Tuning an antibody against a DUF4145 protein

The surface this antibody covered on the DUF4145 domain-containing protein from Rhodobacterales brought together three stretches of the chain: a mostly helical segment near the N-terminus, a loop from the middle, and the end of the last helix. It mixed nonpolar side chains with acidic and basic ones.

Target sequence: MMRRLAEVLIIDAYTFRSADDLIRDGDGNLKMMNGLLNEIKSGRTFKLSRNAPKFLEDLKLLGDTAAHSRNYITKKRDIDEFSLKFRMLIEELINLS

Starting antibody Fv: VH: EVQLQESGPSLVKPSQTLSLTCSVTGDSISRKGWSWIRKFPGNKLEYMGYINKYGITNYHPSLKSRISITRDTSKNQYYLQLNSVTTEDTATYYCASQPGDVWGAGTTVTVSS VL: DIVLTQSPATLSVTPGDSVSLSCRASQSVGSALHWYQQKSHESPRLLIKYASRLLSGIPSRFSGSGSGTDFTLSINSVETEDFGMYFCQQGYDEPFTFGGGTKLEIK

The predicted pose of the binder on its target:
């Protein structure tokens, strides 16, 4: 859910710039999260805040392991910090879209 | 085929507000971002700002205190307001789609007493 | 603001010549550098996006190269319809900015 929202906004940011060909594979299909992350971290299309690439990695990692592992976020304080970082990321991406 | 057309006054007095309309045909303005760019005498281009598909605006910092970009999706139009104009705002004003692949014809605005 | 410096300011050539126009950024813009043509009494026309990606309908004699801070627009065998102004524009960081332009004129 959170991961899909970030993916949609990354796609919108690239589409806004007519750079959506950079987020497609050789068959013309949109890249999945790992491919989107690699592209956005390249830094070739637009400037990101220094925290955004780091948090995108955290979000990807959570999605890859979260179905069967709950230890990544174990305390209420950790949940609150994650929620804040997620809101900051979404706000940045929507302004880039 | 997307087409853009600017409309508004060609002459504005100093200290007044410049108001321009961009009429868009061939696509819905809610599907894309839209920009205002101006060209000064002497061939200098300035990217004034844009409104994205979510209705969020971004403005050149030098204009931020006096610029407004808005849209009306029911009329398929978006607008520029530039308050407190001076002779330095004399330019040809263009509306354009993001990322700049479709432009209006441009409208020349002179700010003069 | 990222400053784009175009050189030369004016380039006088005969049709059939091949030319290169330079655009230099004050800081890296990655590949987010775009080239526009503007002929007299016309709106700007996007030629190349993201340094090297030619837009549909633009003649193949136009090409672009570069990344980071140094970019080049090349025109192989200039034709009479190519004379006019050429602008680079960065879309990397806000505010988006244009270069000062290069005038391509007939010798």
């Amino acid at each position: 859910m959170m991961r899909r929202l970030a993916e949609v906004l990354i796609i919108d940011a690239y589409t806004f710039r007519s750079a959506d060909d950079l987020i497609r594979d050789g068959d013309g299909n949109l890249k999945m999260m790992n491919g989107l992350l690699n592209e956005i971290k390249s830094g070739r299309t637009f400037k990101l805040s220094r925290n955004a690439p780091k948090f995108l990695e955290d979000l990807k990692l959570l999605g890859d392991t979260a179905a069967h592992s709950r230890n990544y976020i174990t305390k209420k304080r950790d949940i609150d910090e994650f929620s804040l970082k997620f809101r900051m990321l979404i706000e940045e991406l929507i302004n880039l879209s | 085929e997307v087409q853009l057309q600017e409309s508004g006054p060609s002459l504005v007095k100093p200290s007044q507000t410049l108001s321009l309309t961009c009429s868009v045909t061939g696509d819905s303005i809610s599907r894309k971002g839209w920009s205002w760019i101006r060209k000064f005498p002497g061939n200098k281009l300035e990217y004034m700002g844009y409104i994205n598909k979510y209705g969020i605006t971004n403005y050149h910092p030098s204009l931020k205190s006096r610029i407004s970009i808005t849209r009306d999706t029911s009329k398929n139009q978006y607008y520029l307001q530039l308050n407190s104009v001076t002779t330095e705002d004399t330019a040809t004003y263009y509306c354009a789609s993001q990322p700049g692949d479709v432009w209006g014809a441009g409208t020349t605005v002179t700010v003069s007493s | 603001d990222i400053v784009l410096t175009q050189s030369p300011a004016t380039l006088s050539v005969t049709p059939g010549d091949s030319v290169s126009l330079s655009c230099r950024a004050s800081q890296s813009v990655g590949s987010a550098l775009h080239w526009y043509q503007q002929k007299s009494h016309e709106s700007p026309r996007l030629l190349i996006k993201y340094a090297s990606r030619l837009l549909s309908g633009i003649p193949s004699r136009f090409s672009g190269s570069g990344s980071g801070t140094d970019f080049t627009l090349s025109i192989n065998s200039v034709e009479t319809e190519d004379f006019g102004m050429y602008f680079c524009q960065q879309g990397y960081d806000e505010p988006f900015t244009f270069g000062g332009g290069t005038k391509l004129e007939i010798k």

All structures and binding effects here came from computation, not experiment. Antibody residues carry H: for the heavy chain or L: for the light chain, numbered sequentially along each, and target residues have no prefix. Each step was made on the working design, the best one up to that point.

The first step, H:S30->T, changed a CDR-H1 serine with no steady target contact. The predicted affinity roughly equalled that of the starting design. Threonine made no steady contact either, and although L:R53 stopped resting against L22, this carried no evident cost. Like every tie, it was set aside.

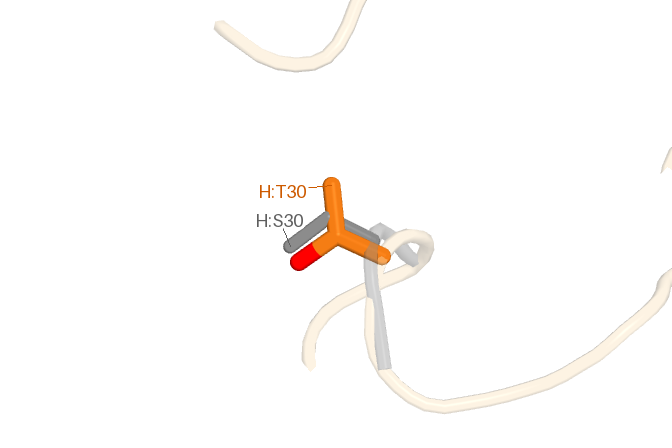
H:S30->T, with the old side chain gray and the new one orange; target residues, blue in close-ups, are too distant to appear. Dashes in these pictures mark polar contacts in a single prediction; a bond that most other predictions lack is treated as absent in the text.

H:Y50->F removed the hydroxyl from a CDR-H2 tyrosine that lay against F16. Binding was predicted to be essentially unchanged. Phenylalanine kept the contact, suggesting that the hydroxyl added little.

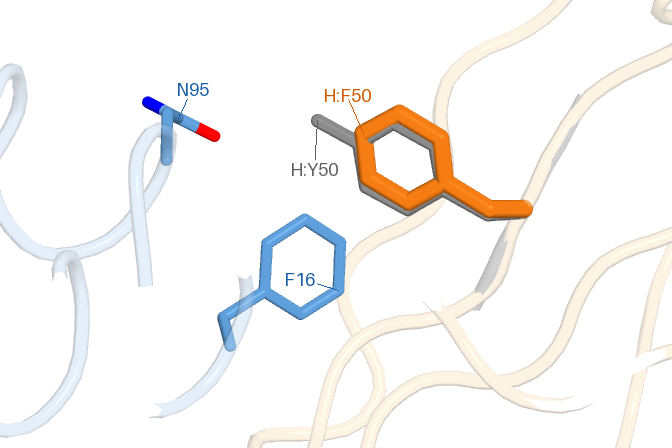
H:Y50->F beside target residues F16 and N95.

Next came L:G30->L + L:Y92->L. The CDR-L1 glycine only grazed G43 and R44, while the CDR-L3 tyrosine lay across T45, F46 and K47 and shared a backbone hydrogen bond with K47. With this pair, the antibody was expected to bind less tightly. It could not be placed reliably on the target, and this step alone could not apportion the blame.

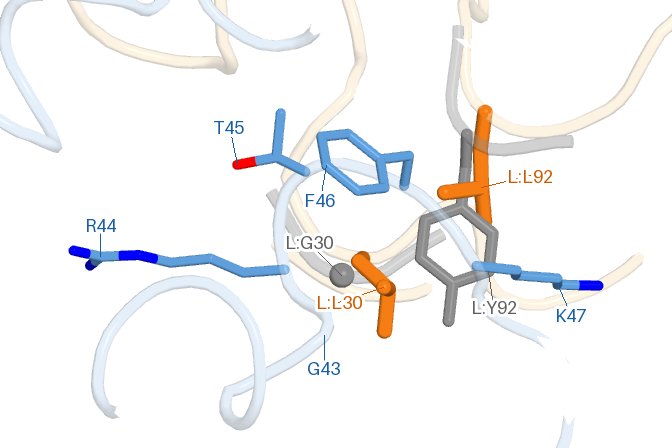
L:G30->L + L:Y92->L along the target loop from G43 to K47.

H:P99->Y replaced a CDR-H3 proline that sat against R17 and S18. The computed affinity about matched that of the working design. Tyrosine leaned on F16 and R17 and hydrogen-bonded to R17 and the L96 backbone. However, H:Y50 lost F16, H:K53 shifted its packing from D12 to F16, and H:Y54 lost L9, so gains and losses may have cancelled.

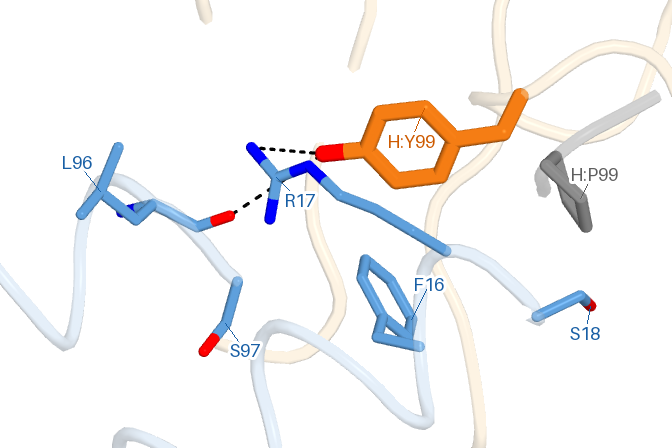
H:P99->Y among target residues F16, R17, S18, L96 and S97.

L:S31->W enlarged a CDR-L1 serine whose backbone hydrogen-bonded to that of R44. The prediction was for much the same binding. Tryptophan kept the bond and also lay against R44, apparently to little benefit.

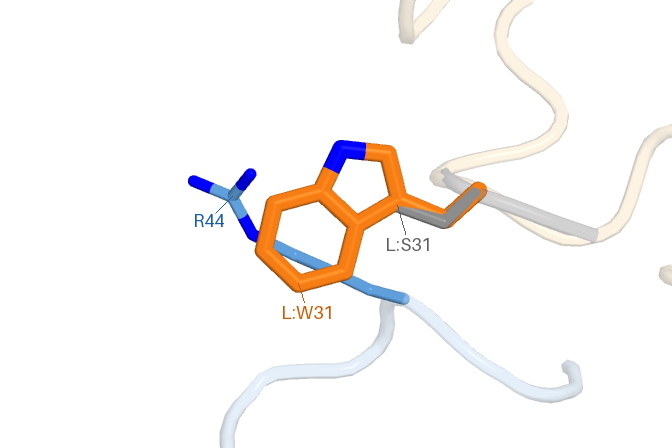
L:S31->W next to target residue R44.

L:Y92->L was then tried alone, removing the ring that covered T45, F46 and K47. The modelled antibody held the target less tightly, and its position was uncertain. This substitution was therefore enough to do harm, perhaps because branched leucine could not cover the loop as a flat ring did.

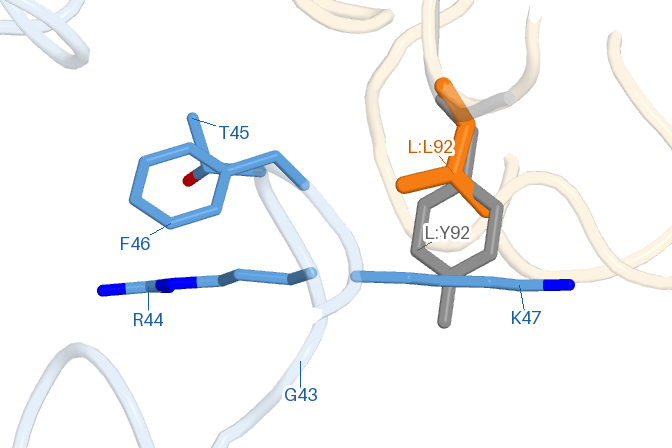
L:Y92->L with target residues G43 to K47.

L:Y92->N put a small polar amide in place of the same loop-covering tyrosine. Predicted affinity trailed that of the working design by a wide margin. No dependable binding geometry emerged, but the order of tyrosine, leucine and asparagine suggested a need for broad nonpolar surface.

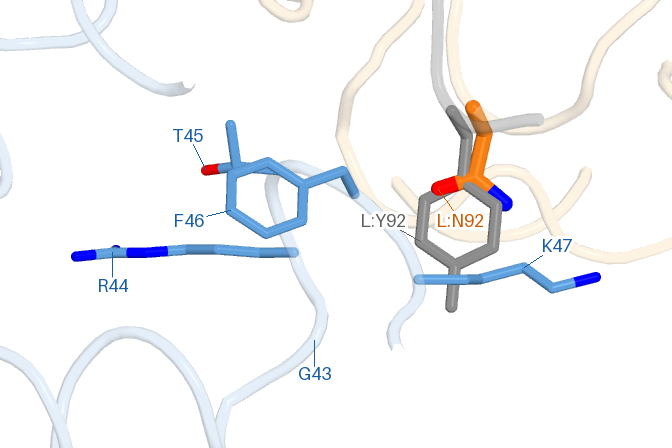
L:Y92->N with target residues G43 to K47.

L:S31->P returned to the serine bonded to the R44 backbone. Computed binding was about unchanged. Proline, which has no backbone NH, lost the hydrogen bond and rested against R44 instead. The bond seemed either dispensable or replaceable by packing.

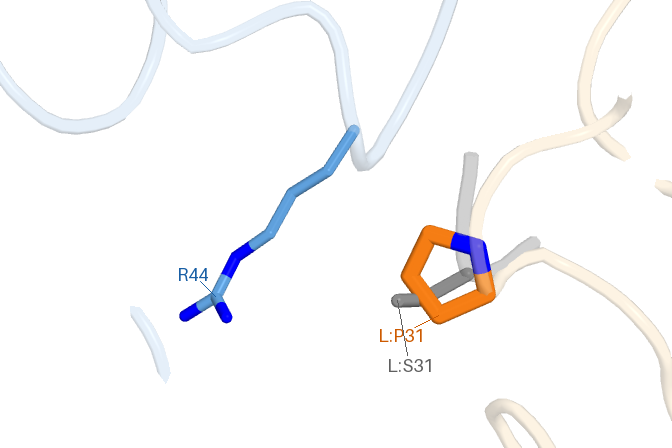
L:S31->P next to target residue R44.

H:D101->I swapped a CDR-H3 aspartate that had no lasting target contact for a hydrophobic residue. With it, the antibody was expected to bind more tightly, and this became the working design. Isoleucine only brushed S18, so contacts did not explain the gain. Removing a charge near the interface or reshaping the CDR may have helped.

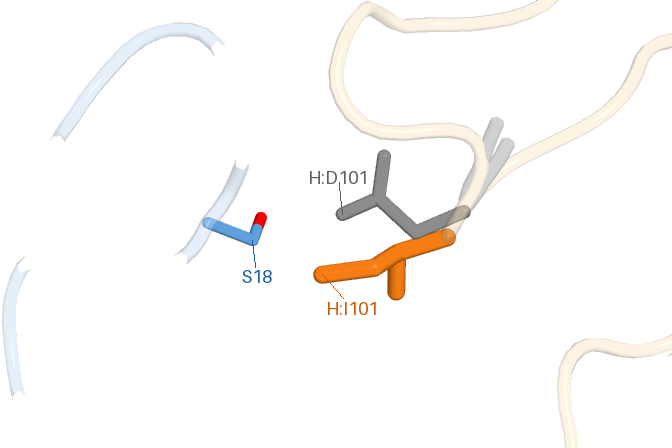
H:D101->I near target residue S18.

H:I56->P altered a CDR-H2 isoleucine nestled against I94. The modelled affinity fell short of the working design's. Proline only skimmed I94 and N95, and L:Y92 lost its packing with T45. The compact, rigid residue probably lacked the reach to maintain the hydrophobic contact.

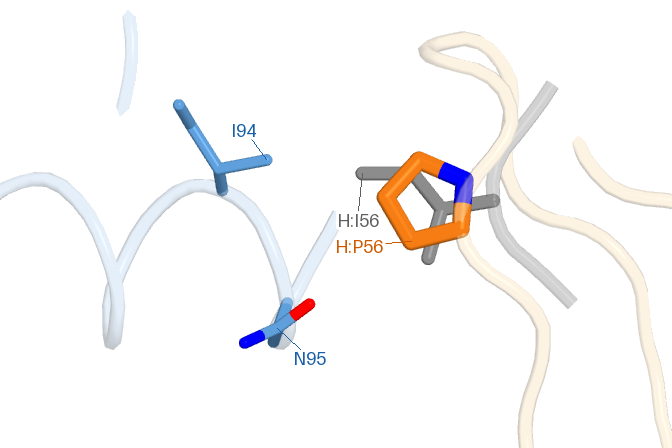
H:I56->P facing target residues I94 and N95.

H:P99->E + L:V29->D introduced acids at the proline against R17 and S18 and at a CDR-L1 valine that grazed R44. Binding was predicted to weaken. Neither acid formed a salt bridge with the nearby arginines, and both made only glancing contact. H:Y50 lost F16, H:Y54 lost its packing with D12, and L:K49 lost its bond to the S18 backbone. Losing the proline's fit was a plausible cause, but the substitutions were not tested separately.

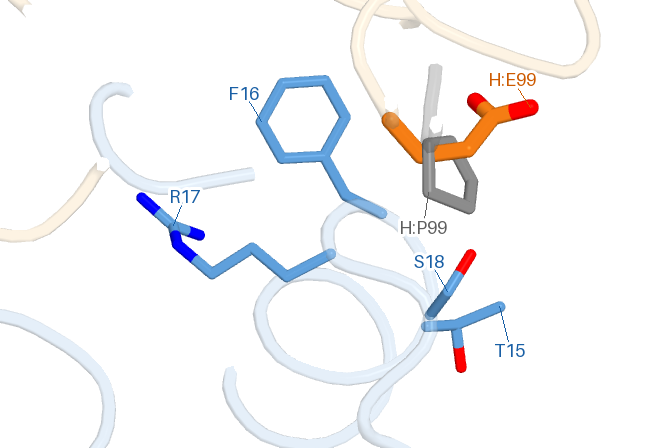
H:P99->E + L:V29->D, with target residues T15 to S18.

L:Y50->D replaced a CDR-L2 tyrosine that touched R17, A19 and T45 and hydrogen-bonded to the R17 backbone. The antibody was expected to bind much as before. Aspartate scarcely reached A19, but neighbouring L:K49 took up a bond to the R17 backbone and settled against S18, while H:N52 met F16. These contacts may have made up for the missing ring.

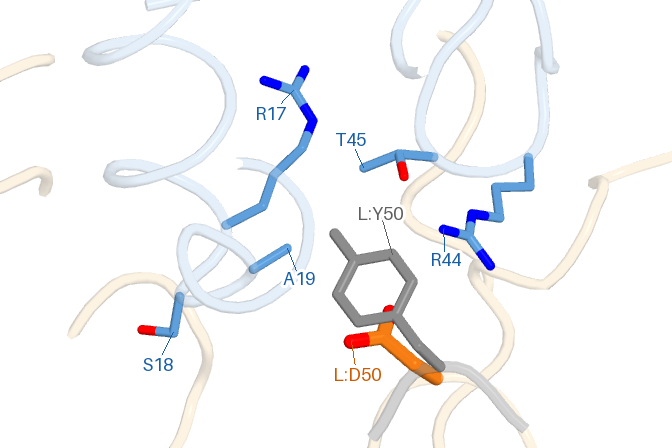
L:Y50->D among target residues R17, S18, A19, R44 and T45.

H:P99->S exchanged the proline against R17 and S18 for a small polar residue. Its predicted affinity trailed that of the working design. Serine hardly met F16 and S18, L:K49 and L:Y50 lost their bonds to the target backbone, and L:Y92 came off T45. Since tyrosine had been tolerated here, a ring's packing surface may have helped keep the neighbouring light chain seated.

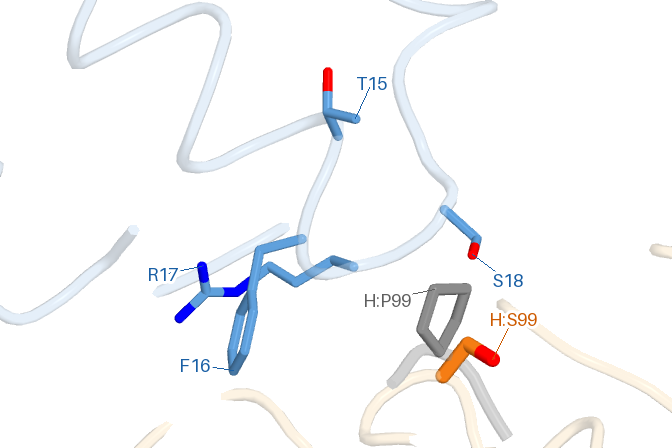
H:P99->S beside target residues T15 to S18.

L:A32->N changed a CDR-L1 alanine that touched T45 and shared a backbone hydrogen bond with R44. Computed binding improved, and the substitution joined H:D101->I in the working design. Asparagine bonded to the T45 backbone instead, the L:G91 backbone bonded to R17, and L:Y50 reached L22. In the heavy chain, H:K53 traded its D12 salt bridge for contact with F16, H:Y50 lost F16, and H:Y54 lost L9. A better light-chain fit seemed to outweigh those losses.

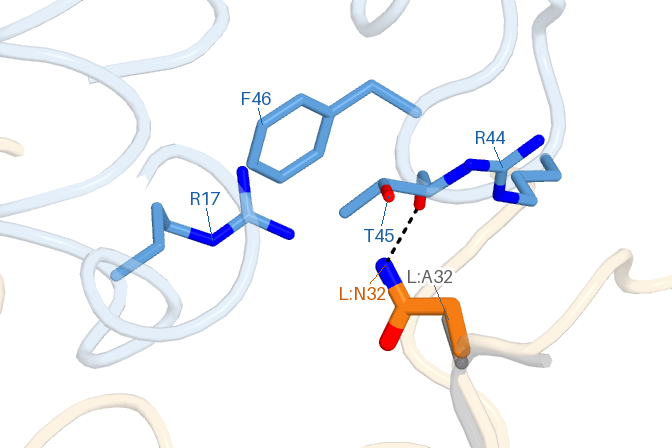
L:A32->N with target residues R17, R44, T45 and F46.

L:Y92->L was tried on this background, where the tyrosine covered G43, T45, F46 and K47 and hydrogen-bonded to the G43 backbone. With leucine, the antibody was expected to bind far less tightly. Leucine retained only K47, L:S31 lost its bond to R44, and H:P99 came off R17. New CDR-H2 contacts with F16 and S97 evidently could not compensate for the uncovered loop.

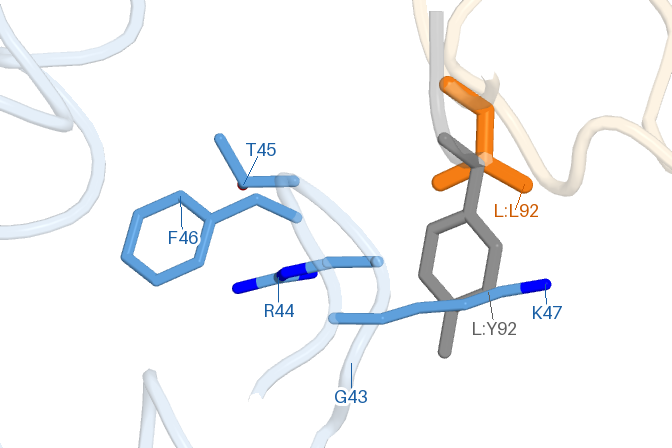
L:Y92->L against the target loop from G43 to K47.

H:I29->S + L:S31->V changed a CDR-H1 isoleucine with no steady target contact and the serine bonded to the R44 backbone. The predicted affinity exceeded that of the working design, and both were kept. The new serine made no steady contact and valine preserved the same bond, so the contacts offered no explanation, and neither substitution could be credited alone.

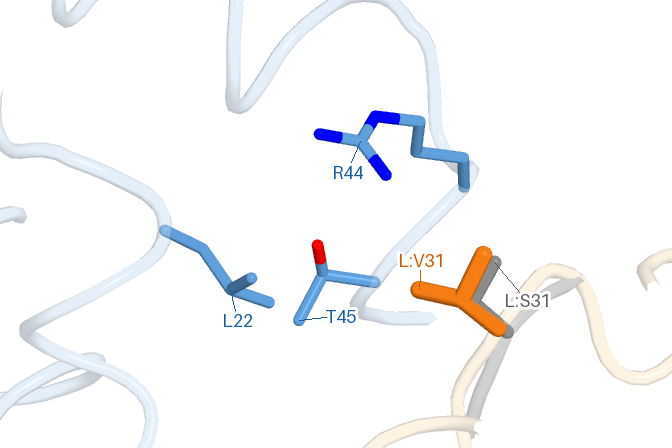
L:S31->V near target residues L22, R44 and T45.

H:R31->F replaced a CDR-H1 arginine that just brushed F16. Modelled binding stayed about level, so arginine was retained. L:F96 gained contact with R17, but the new phenylalanine only skimmed F16 and S18, probably too lightly to matter.

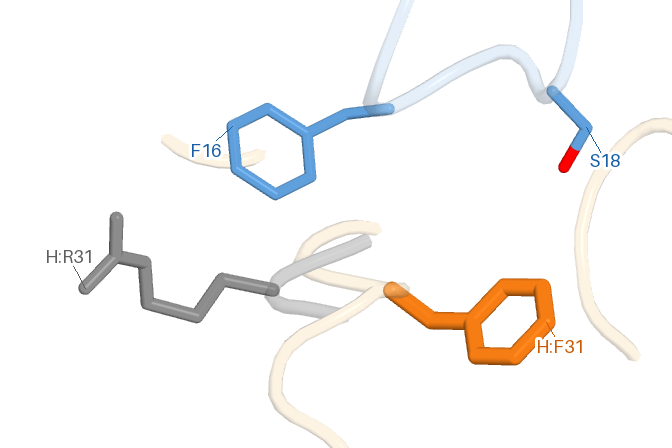
H:R31->F near target residues F16 and S18.

The best design overall carried H:I29->S + H:D101->I + L:S31->V + L:A32->N. It was predicted to bind far better than the start, with a confidently modelled interface.

Final antibody Fv: VH: EVQLQESGPSLVKPSQTLSLTCSVTGDSSSRKGWSWIRKFPGNKLEYMGYINKYGITNYHPSLKSRISITRDTSKNQYYLQLNSVTTEDTATYYCASQPGIVWGAGTTVTVSS VL: DIVLTQSPATLSVTPGDSVSLSCRASQSVGVNLHWYQQKSHESPRLLIKYASRLLSGIPSRFSGSGSGTDFTLSINSVETEDFGMYFCQQGYDEPFTFGGGTKLEIK

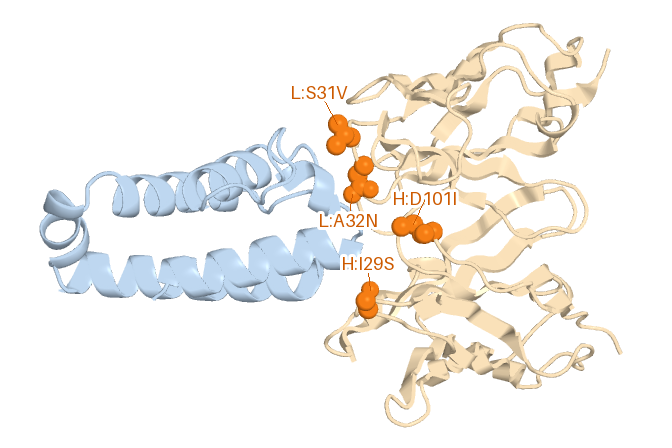
The final complex, with the target pale blue, the antibody pale orange, and side chains that differ from the start as orange spheres.

Most clearly, the predictions favored a broad aromatic side chain over the target loop from G43 to K47, supplied by L:Y92. Around it, L:D93 paired with K47, the amide of L:N32 bonded to the T45 backbone, and L:V31 met the R44 backbone from a position that accepted very different side chains. In the centre, H:Q98, H:P99, L:K49, L:Y50 and L:G91 held the stretch from R17 to A19, although the L:Y50 ring proved replaceable. L:R53 and H:K53 offered positive charges to D21 and D12 in the final model, while H:N52 and H:Y54 covered I94 and S97.

The predictions also favored a ring at H:99, isoleucine over proline at H:56, and isoleucine over aspartate at H:101. They argued against smaller, nonaromatic residues at L:92, serine at H:99, and acids placed together at H:99 and L:29. Adding aromatic rings at the fringe, at L:31 or H:31, brought no clear predicted gain.